# Nanobody mutations at a loop-rich site on a MOSC domain protein

The site on this MOSC domain-containing protein from Pseudomonadota posed a mixed chemical problem. Its loops and strands placed greasy phenylalanine, leucine and proline side chains among charged groups, so a binder had to cover nonpolar surface without stranding polar atoms. No experiments informed this work: all structures and binding effects were computational predictions.

Target sequence: MSAALRTTVVAVHRDAEHRFSKQLEDCIELEEGLGVVGDAHHGLTARHRSRAKADPFQPNLRQVHLISDSLFAHLAGLGFDVAAGELGENVTLASAPGLEWDALVALPVGTRLHFAQGPVVELTGLRNPCAQLDRFHKGLLAAMLDKDAAGRVRRKAGVMGVVRAGGPIGGGDAVRVRLPRAPHRAMECV

Starting nanobody (VHH): QVQLVETGGGLVQAGGSLRLSCAASGNIDSIDAMGWFRQAPGKQRELVAAITRGGTAYYADSVKGRFTISRDNTKGSVYLQMNSLKPEDTAVYYCAARVYLEGAIYPIYWGRGTQVTVSS

Backbone model:
């Protein structure tokens, strides 16, 4: 039986524009089915998907971006000085036993994060590292990728989710992690 | 797992109004969003309006200010009030429901459609 995992919110961020880094906030407001109020990725349908038109009712699977703060320490060990919010995440989670950056991206699709003030985020997939990382720090794109023991690409840029219950999130809020029922499916890029 | 039935279409003169209704049955508690699409002959189906479970509405630019979407969560129903109708609004109108399944799977179910014809 997988034990319930716990962490806390370190910081929250948003930006109304499609800038790479996001701005620190005292709190952010999540809206069910839409994402972070006032954030560039807020919306009913996907904005950055490939041009598969004909179904604008496709859900926005990238409503919330989350990163463990242990990723920043990992990147510092590789020579990259990156602060919370600079990779564009809305929520920076504290590292915790069993929930470091690598365990976070290894969580199954459908994992739910329950935030103390009521919000629930359900994980949908991985943030795909993009060329803007190299414009931010030369070589950072390569640092955000490696391969697991089976030769599959591992992506380090955090996880994406959808809002299942709205409400506020702020620094210091407790987070409970609930795995979905088995069988589990690995997250892929969304 | 969700069935949708539209009513309220018909013939109306330009400037007139119609109210479309869509009743969902089946597993209505899993409906994440509902909406209306339309398709005119020879055209692609387009989103007209949508409303989330939490009540947030979205409208195509061509209908803003004229159409209003609303939802009755207790009945599993969605409504489209169409005012100031124009001949360009002539189309088959389809109800759609986006359903949440565990594991972040979001299938979309469609009604059979109802004809709206706006005469000049």
């Amino acid at each position: 039986m997988s034990a319930a995992l716990r962490t806390t919110v370190v910081a929250v961020h948003r930006d109304a524009e499609h800038r790479f880094s996001k701005q620190l906030e005292d709190c952010i407001e999540l809206e069910e089915g839409l994402g972070v109020v006032g954030d560039a990725h807020h919306g009913l349908t996907a904005r950055h998907r490939s041009r598969a038109k004909a179904d604008p009712f496709q859900p926005n699977l990238r409503q919330v971006h989350l990163i463990s703060d242990s990723l920043f320490a990992h990147l510092a060990g590789l020579g990259f000085d990156v602060a919370a919010g600079e990779l564009g995440e809305n929520v920076t989670l504290a590292s915790a036993p069993g929930l470091e950056w690598d365990a976070l991206v290894a969580l199954p699709v459908g994992t739910r994060l329950h935030f103390a003030q009521g919000p629930v985020v359900e994980l949908t997939g991985l943030r795909n590292p993009c060329a803007q990382l190299d414009r931010f720090h030369k070589g950072l794109l390569a640092a955000m990728l490696d391969k697991d023991a089976a030769g599959r690409v591992r992506r380090k840029a955090g996880v994406m989710g959808v809002v299942r219950a709205g409400g506020p999130i702020g620094g210091g809020d407790a987070v409970r992690v609930r795995l979905p029922r088995a069988p589990h499916r690995a997250m892929e890029c969304v | 797992q969700v069935q949708l039935v539209e009513t309220g279409g018909g013939l109306v003169q330009a400037g007139g109004s119609l109210r479309l209704s869509c009743a969902a049955s089946g597993n209505i508690d899993s409906i994440d969003a509902m909406g209306w699409f339309r398709q005119a002959p020879g055209k692609q189906r387009e989103l007209v309006a949508a409303i989330t479970r939490g009540g947030t509405a979205y409208y195509a630019d061509s209908v803003k200010g004229r159409f209003t979407i609303s939802r009755d969560n207790t009945k599993g129903s969605v409504y489209l009030q169409m005012n100031s109708l124009k001949p360009e609004d002539t189309a088959v109108y389809y109800c759609a429901a986006r359903v949440y399944l565990e594991g972040a799977i979001y299938p979309i179910y469609w009604g059979r459609g109802t004809q709206v014809t706006v005469s000049s």

Residues were numbered sequentially along each chain, without an antibody scheme. Each mutant was made from, and compared with, the incumbent, the best design so far.

## 1. Positions 100 and 106

Mutating CDR3 tyrosine 100 to serine and tyrosine 106 to methionine was predicted to be harmful. Tyr100 had hydrogen-bonded to target Glu122 and lain against Arg164, while Tyr106 had covered target Pro59 and Leu61. The mutant could not be placed reliably, perhaps for lack of aromatic surface, though neither mutation could be blamed alone.

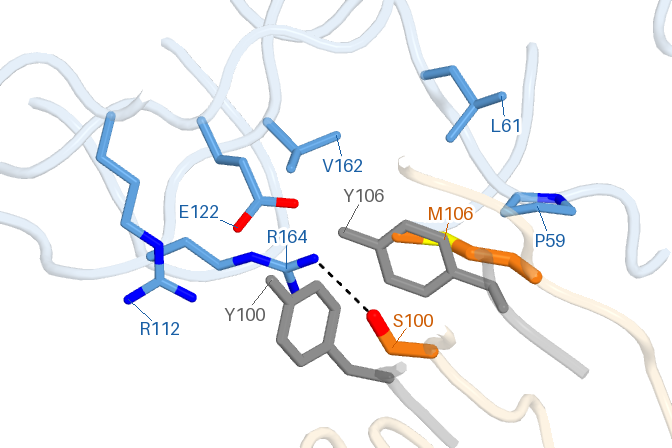
Tyrosine 100 to serine and tyrosine 106 to methionine near target Pro59, Leu61, Glu122 and Arg164, with old side chains gray, new ones orange and target residues blue. Dashes in these pictures mark polar contacts in a single prediction; only those that persist from model to model count as bonds in the text.

## 2. Position 58

With CDR2 tyrosine 58 changed to arginine, predicted affinity fell. The tyrosine had made no consistent target contact, yet the mutant's binding mode was uncertain. The contacts did not explain the loss.

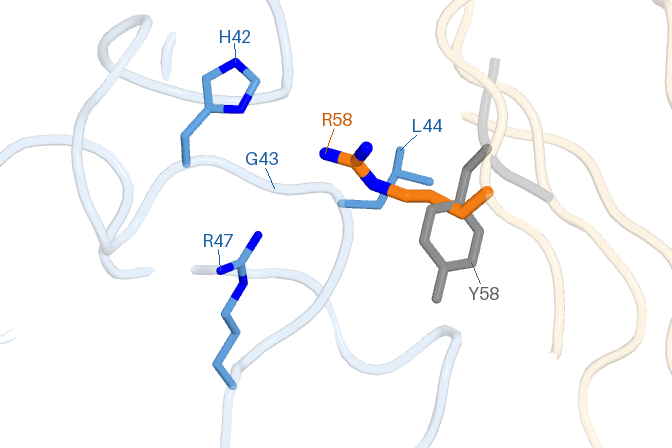
Tyrosine 58 to arginine near target His42, Leu44 and Arg47.

## 3. Positions 105 and 106

The mutant combining isoleucine 105 to arginine and tyrosine 106 to arginine came out behind in the prediction. Ile105 had only grazed target Arg185, whereas Tyr106 had rested on target Pro59 and Leu61. No dependable complex emerged. Added positive charge may have suited neither that nonpolar patch nor the target's nearby arginines.

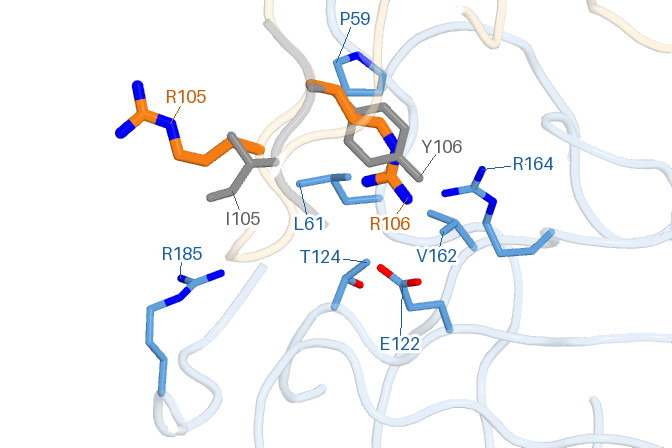
Isoleucine 105 to arginine and tyrosine 106 to arginine, overlaid on the earlier pose near target Pro59, Leu61, Arg164 and Arg185.

## 4. Positions 53 and 108

The modelled interface improved greatly on mutating arginine 53 to serine and isoleucine 108 to threonine, and this mutant became the incumbent. In CDR3, Thr108 kept isoleucine's contact with target Phe57 and added a hydrogen bond to target Asp55, as its mix of methyl and hydroxyl groups allows. In CDR2, Ser53 merely brushed target Glu32, as arginine had.

Elsewhere, binder Asp32 gained a salt bridge with target Arg164, binder Thr52 hydrogen-bonded to target Glu32, and binder Thr56 bonded to that glutamate's backbone. The nanobody may have settled differently, but the two mutations' contributions were not separated.

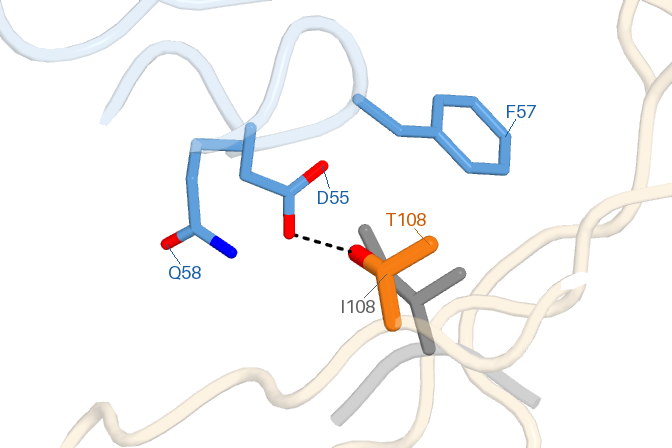
Isoleucine 108 to threonine beside target Asp55, Phe57 and Gln58.

## 5. Position 98

Changing CDR3 arginine 98 to lysine was predicted to be very harmful. Arg98 had hydrogen-bonded to the backbone of target Leu44 and Phe57 while lying against Phe57 and Pro59. Lysine preserved the charge but gave no reliable pose, suggesting that the flat guanidinium group and its spread of hydrogen-bond donors mattered.

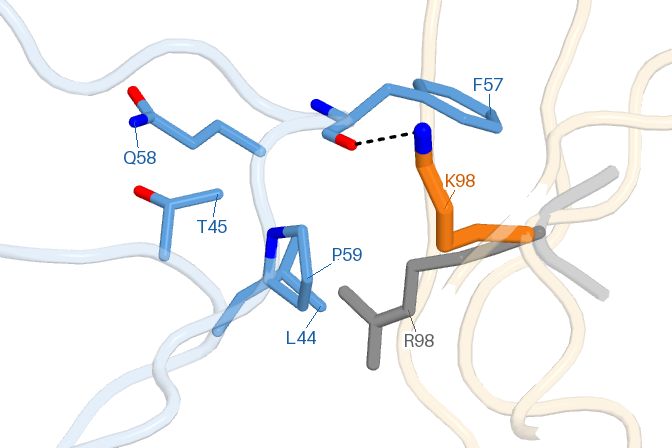
Arginine 98 to lysine among target Leu44, Phe57 and Pro59.

## 6. Position 50

Predicted affinity fell sharply with CDR2 alanine 50 mutated to valine. Both residues touched target Phe57, but binder Thr52 and Thr56 lost hydrogen bonds to target Glu32, and Thr56 left target Glu31. A new bond from binder Glu102 to the backbone of target Arg181 did not compensate. The branched side chain probably nudged CDR2 out of place.

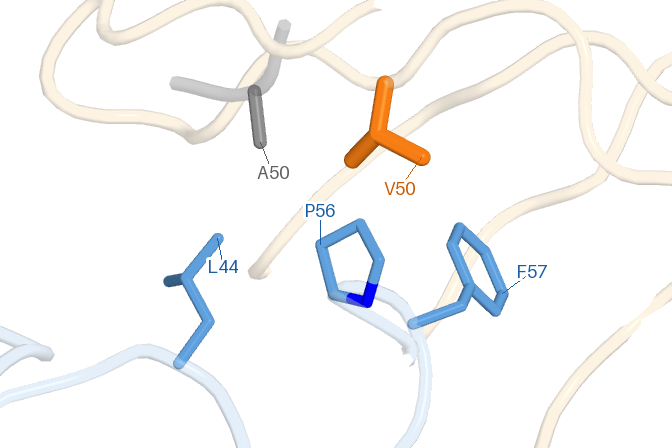
Alanine 50 to valine near target Leu44, Pro56 and Phe57.

## 7. Positions 97 and 98

Mutating alanine 97 to tryptophan together with arginine 98 to aspartate left the design far behind in the prediction. Ala97 had been marginal to target Phe57, while Arg98 had bonded to the target backbone. The mutant's placement was unresolved. Aspartate cannot donate those hydrogen bonds, and tryptophan's bulk may have added to the difficulty.

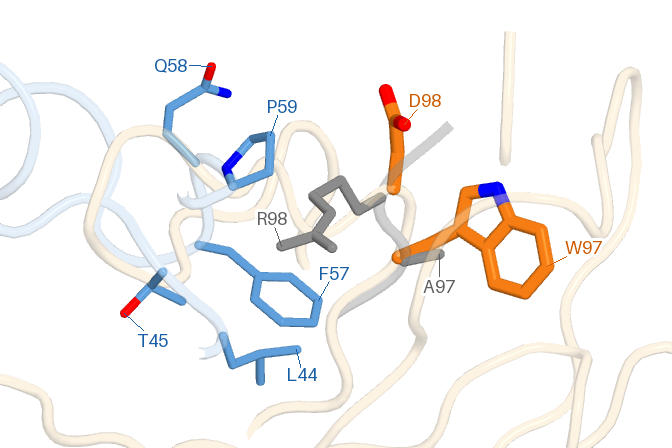
Alanine 97 to tryptophan and arginine 98 to aspartate, overlaid on the earlier pose near target Leu44, Phe57 and Pro59.

## 8. Positions 98 and 106

The modelled interface deteriorated severely with arginine 98 changed to phenylalanine and tyrosine 106 to valine. In the incumbent, Tyr106 covered target Pro59 and Leu61, hydrogen-bonded to target Arg164, and bonded through its backbone to target Gln58. Neither replacement could supply the side-chain hydrogen bonds of Arg98 or Tyr106, which may explain why no trustworthy pose was found.

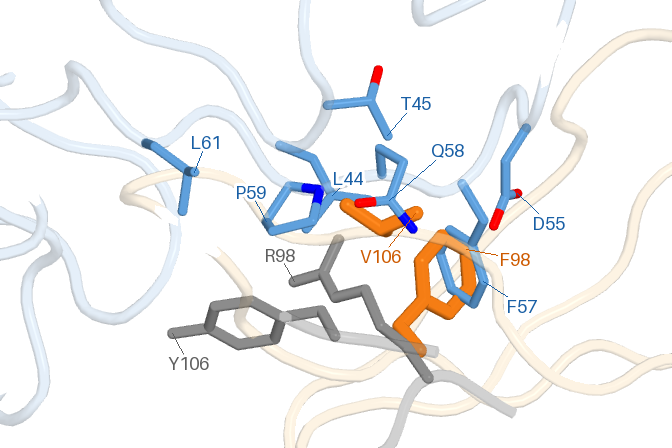
Arginine 98 to phenylalanine and tyrosine 106 to valine, overlaid on the earlier pose near target Phe57, Gln58, Pro59 and Leu61.

## 9. Position 98

Mutation of arginine 98 to leucine alone caused a steep fall in predicted affinity. The binding mode was again uncertain. Leucine might have suited target Phe57 and Pro59, but it offered nothing to the backbone oxygens that arginine had engaged. Evidently neither nonpolar bulk nor charge alone sufficed.

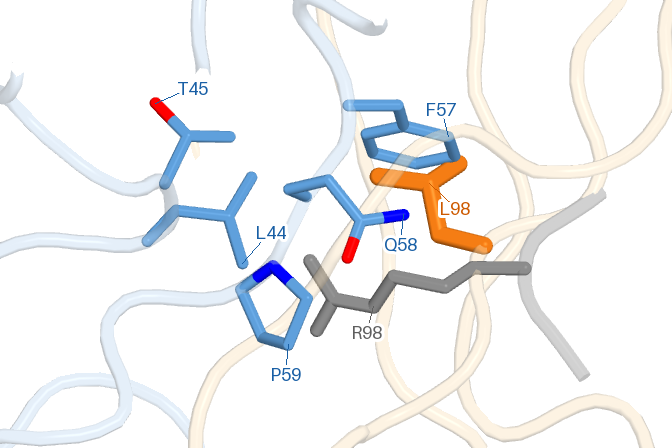
Arginine 98 to leucine, overlaid on the earlier pose near target Leu44, Phe57 and Pro59.

## 10. Position 107

Changing CDR3 proline 107 to arginine was predicted to be helpful, and the mutation was carried forward. Proline had lacked any stable target contact, and arginine only skimmed target Gln58, but binder Arg98 now also lay against Gln58. The benefit may have been indirect, with removal of the rigid proline letting the loop adjust.

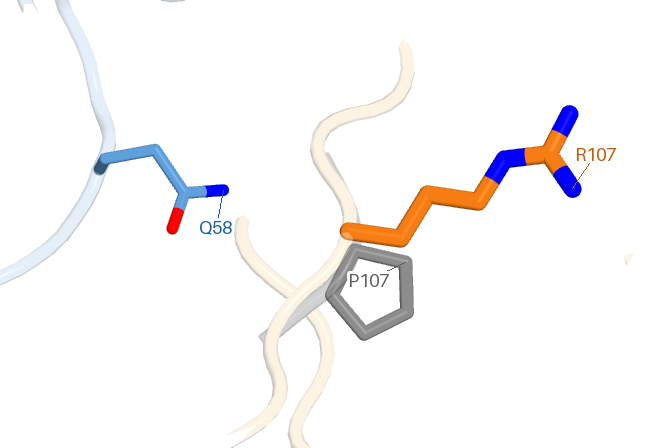
Proline 107 to arginine beside target Gln58.

## 11. Position 52

With CDR2 threonine 52 mutated to tyrosine, the design came out far behind in the prediction. The ring lay across target Glu32, Gly33 and Leu44, but threonine's hydrogen bond to Glu32 disappeared. So did binder Thr56's bonds to that residue and the salt bridge from binder Asp32 to target Arg164. The larger side chain apparently gained surface by disrupting a close polar fit.

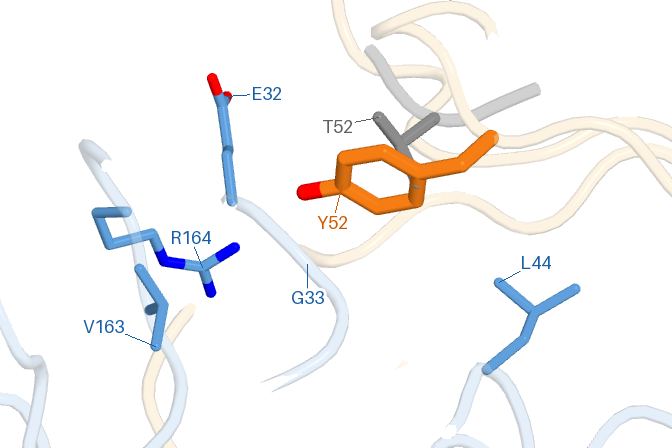
Threonine 52 to tyrosine near target Glu32, Gly33, Leu44 and Arg164.

## 12. Position 58

Mutating tyrosine 58 to glycine was predicted to do substantial harm. In this incumbent, the ring rested on target Leu44, which glycine could not reach. Binder Ala33 gained contact with target Phe57, but binder Arg98 and the Tyr106 backbone lost their interactions with target Gln58. Together with the earlier arginine mutant, this suggested that the ring helped seat the nanobody.

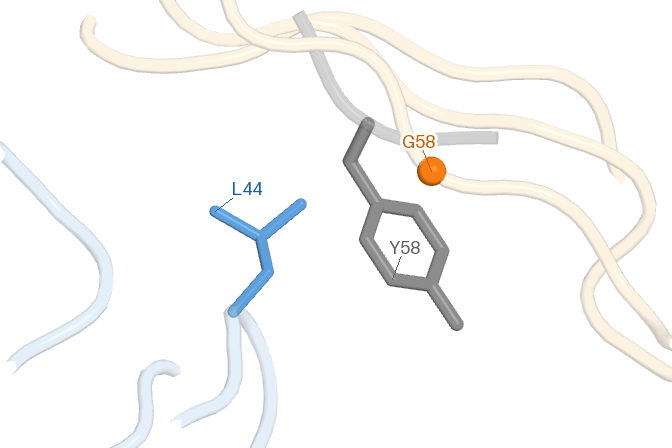
Tyrosine 58 to glycine beside target Leu44.

## 13. Position 35

Predicted affinity dropped steeply when CDR1 glycine 35 was changed to methionine. Glycine had sat at the fringe of target Phe57, and the mutant could not be positioned with confidence. A long side chain probably intruded on the space that the target's ring occupied.

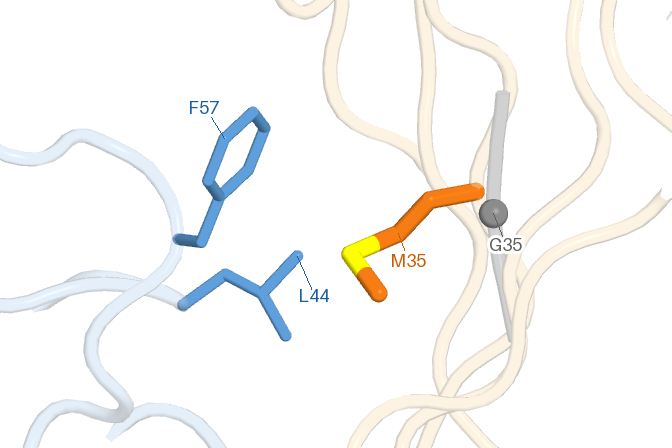
Glycine 35 to methionine near target Leu44 and Phe57.

## 14. Position 32

The modelled interface deteriorated on mutating CDR1 aspartate 32 to serine. The salt bridge with target Arg164 vanished, serine found no lasting partner, and binder Arg98 lost contact with target Gln58. A short, neutral hydroxyl appeared unable to replace the carboxylate.

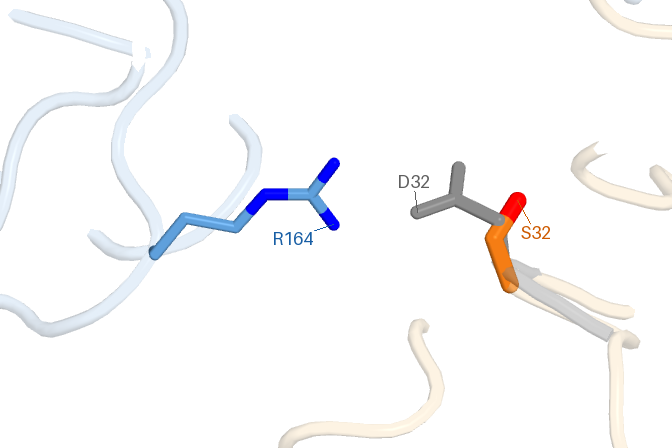
Aspartate 32 to serine opposite target Arg164.

## 15. Position 106

Changing tyrosine 106 to leucine put the mutant far behind in the prediction. Leucine retained contact with target Pro59 but lost Leu61 and the hydrogen bonds to Gln58 and Arg164. Binder Tyr100 engaged Arg164 instead, while binder Arg98 and Ala104 parted from target Gln58 and Thr124, respectively. Tyrosine's reach and hydroxyl seemed important, consistent with the double mutants at this position.

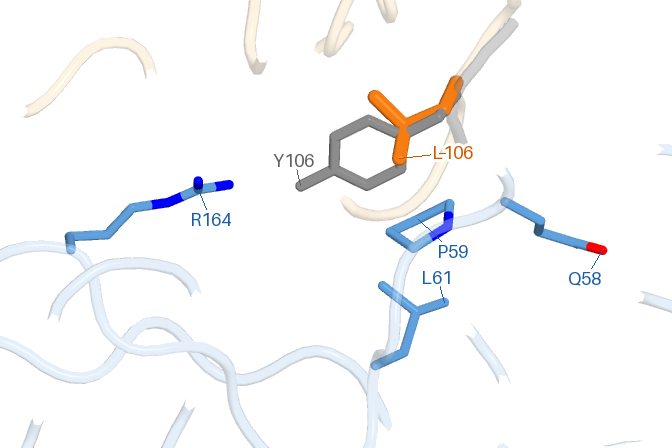
Tyrosine 106 to leucine among target Gln58, Pro59, Leu61 and Arg164.

## The resulting design and the site's preferences

The best design was mutant 10, carrying arginine 53 to serine, proline 107 to arginine and isoleucine 108 to threonine. It came out far ahead of the start in the prediction, with a confidently modelled interface.

Final sequence: QVQLVETGGGLVQAGGSLRLSCAASGNIDSIDAMGWFRQAPGKQRELVAAITSGGTAYYADSVKGRFTISRDNTKGSVYLQMNSLKPEDTAVYYCAARVYLEGAIYRTYWGRGTQVTVSS

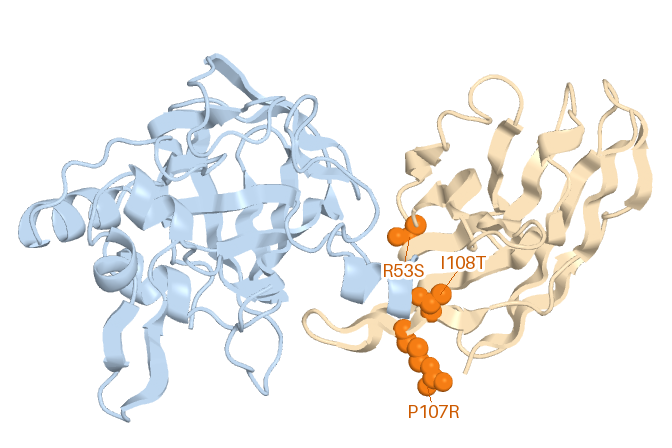
The final complex, with the target pale blue, the binder pale orange and side chains differing from the start shown as orange spheres.

The predictions favored a close fit around target Phe57, which was contacted by binder Phe37, Ala50, Ala96, Arg98 and Thr108. Small residues at binder positions 35 and 50 appeared to leave the necessary room. Position 98 called for arginine, to combine packing with bonds to the target backbone. Tyrosine was preferred at 106, spanning target Pro59, Leu61 and Arg164, and at 58, against target Leu44.

Around this core, the predictions favored compact polar side chains on the binder: Thr52 and Thr56 for target Glu32, Thr108 for target Asp55, and Asp32 for target Arg164. Arginine was preferred to proline at 107, although Ser53 and Thr108 were supported only as a pair. The changes to avoid, by these predictions, were added bulk at 35, 50 or 52, removal of the tyrosine rings at 58 or 106, loss of the negative charge at 32, and replacement of Arg98, even by lysine.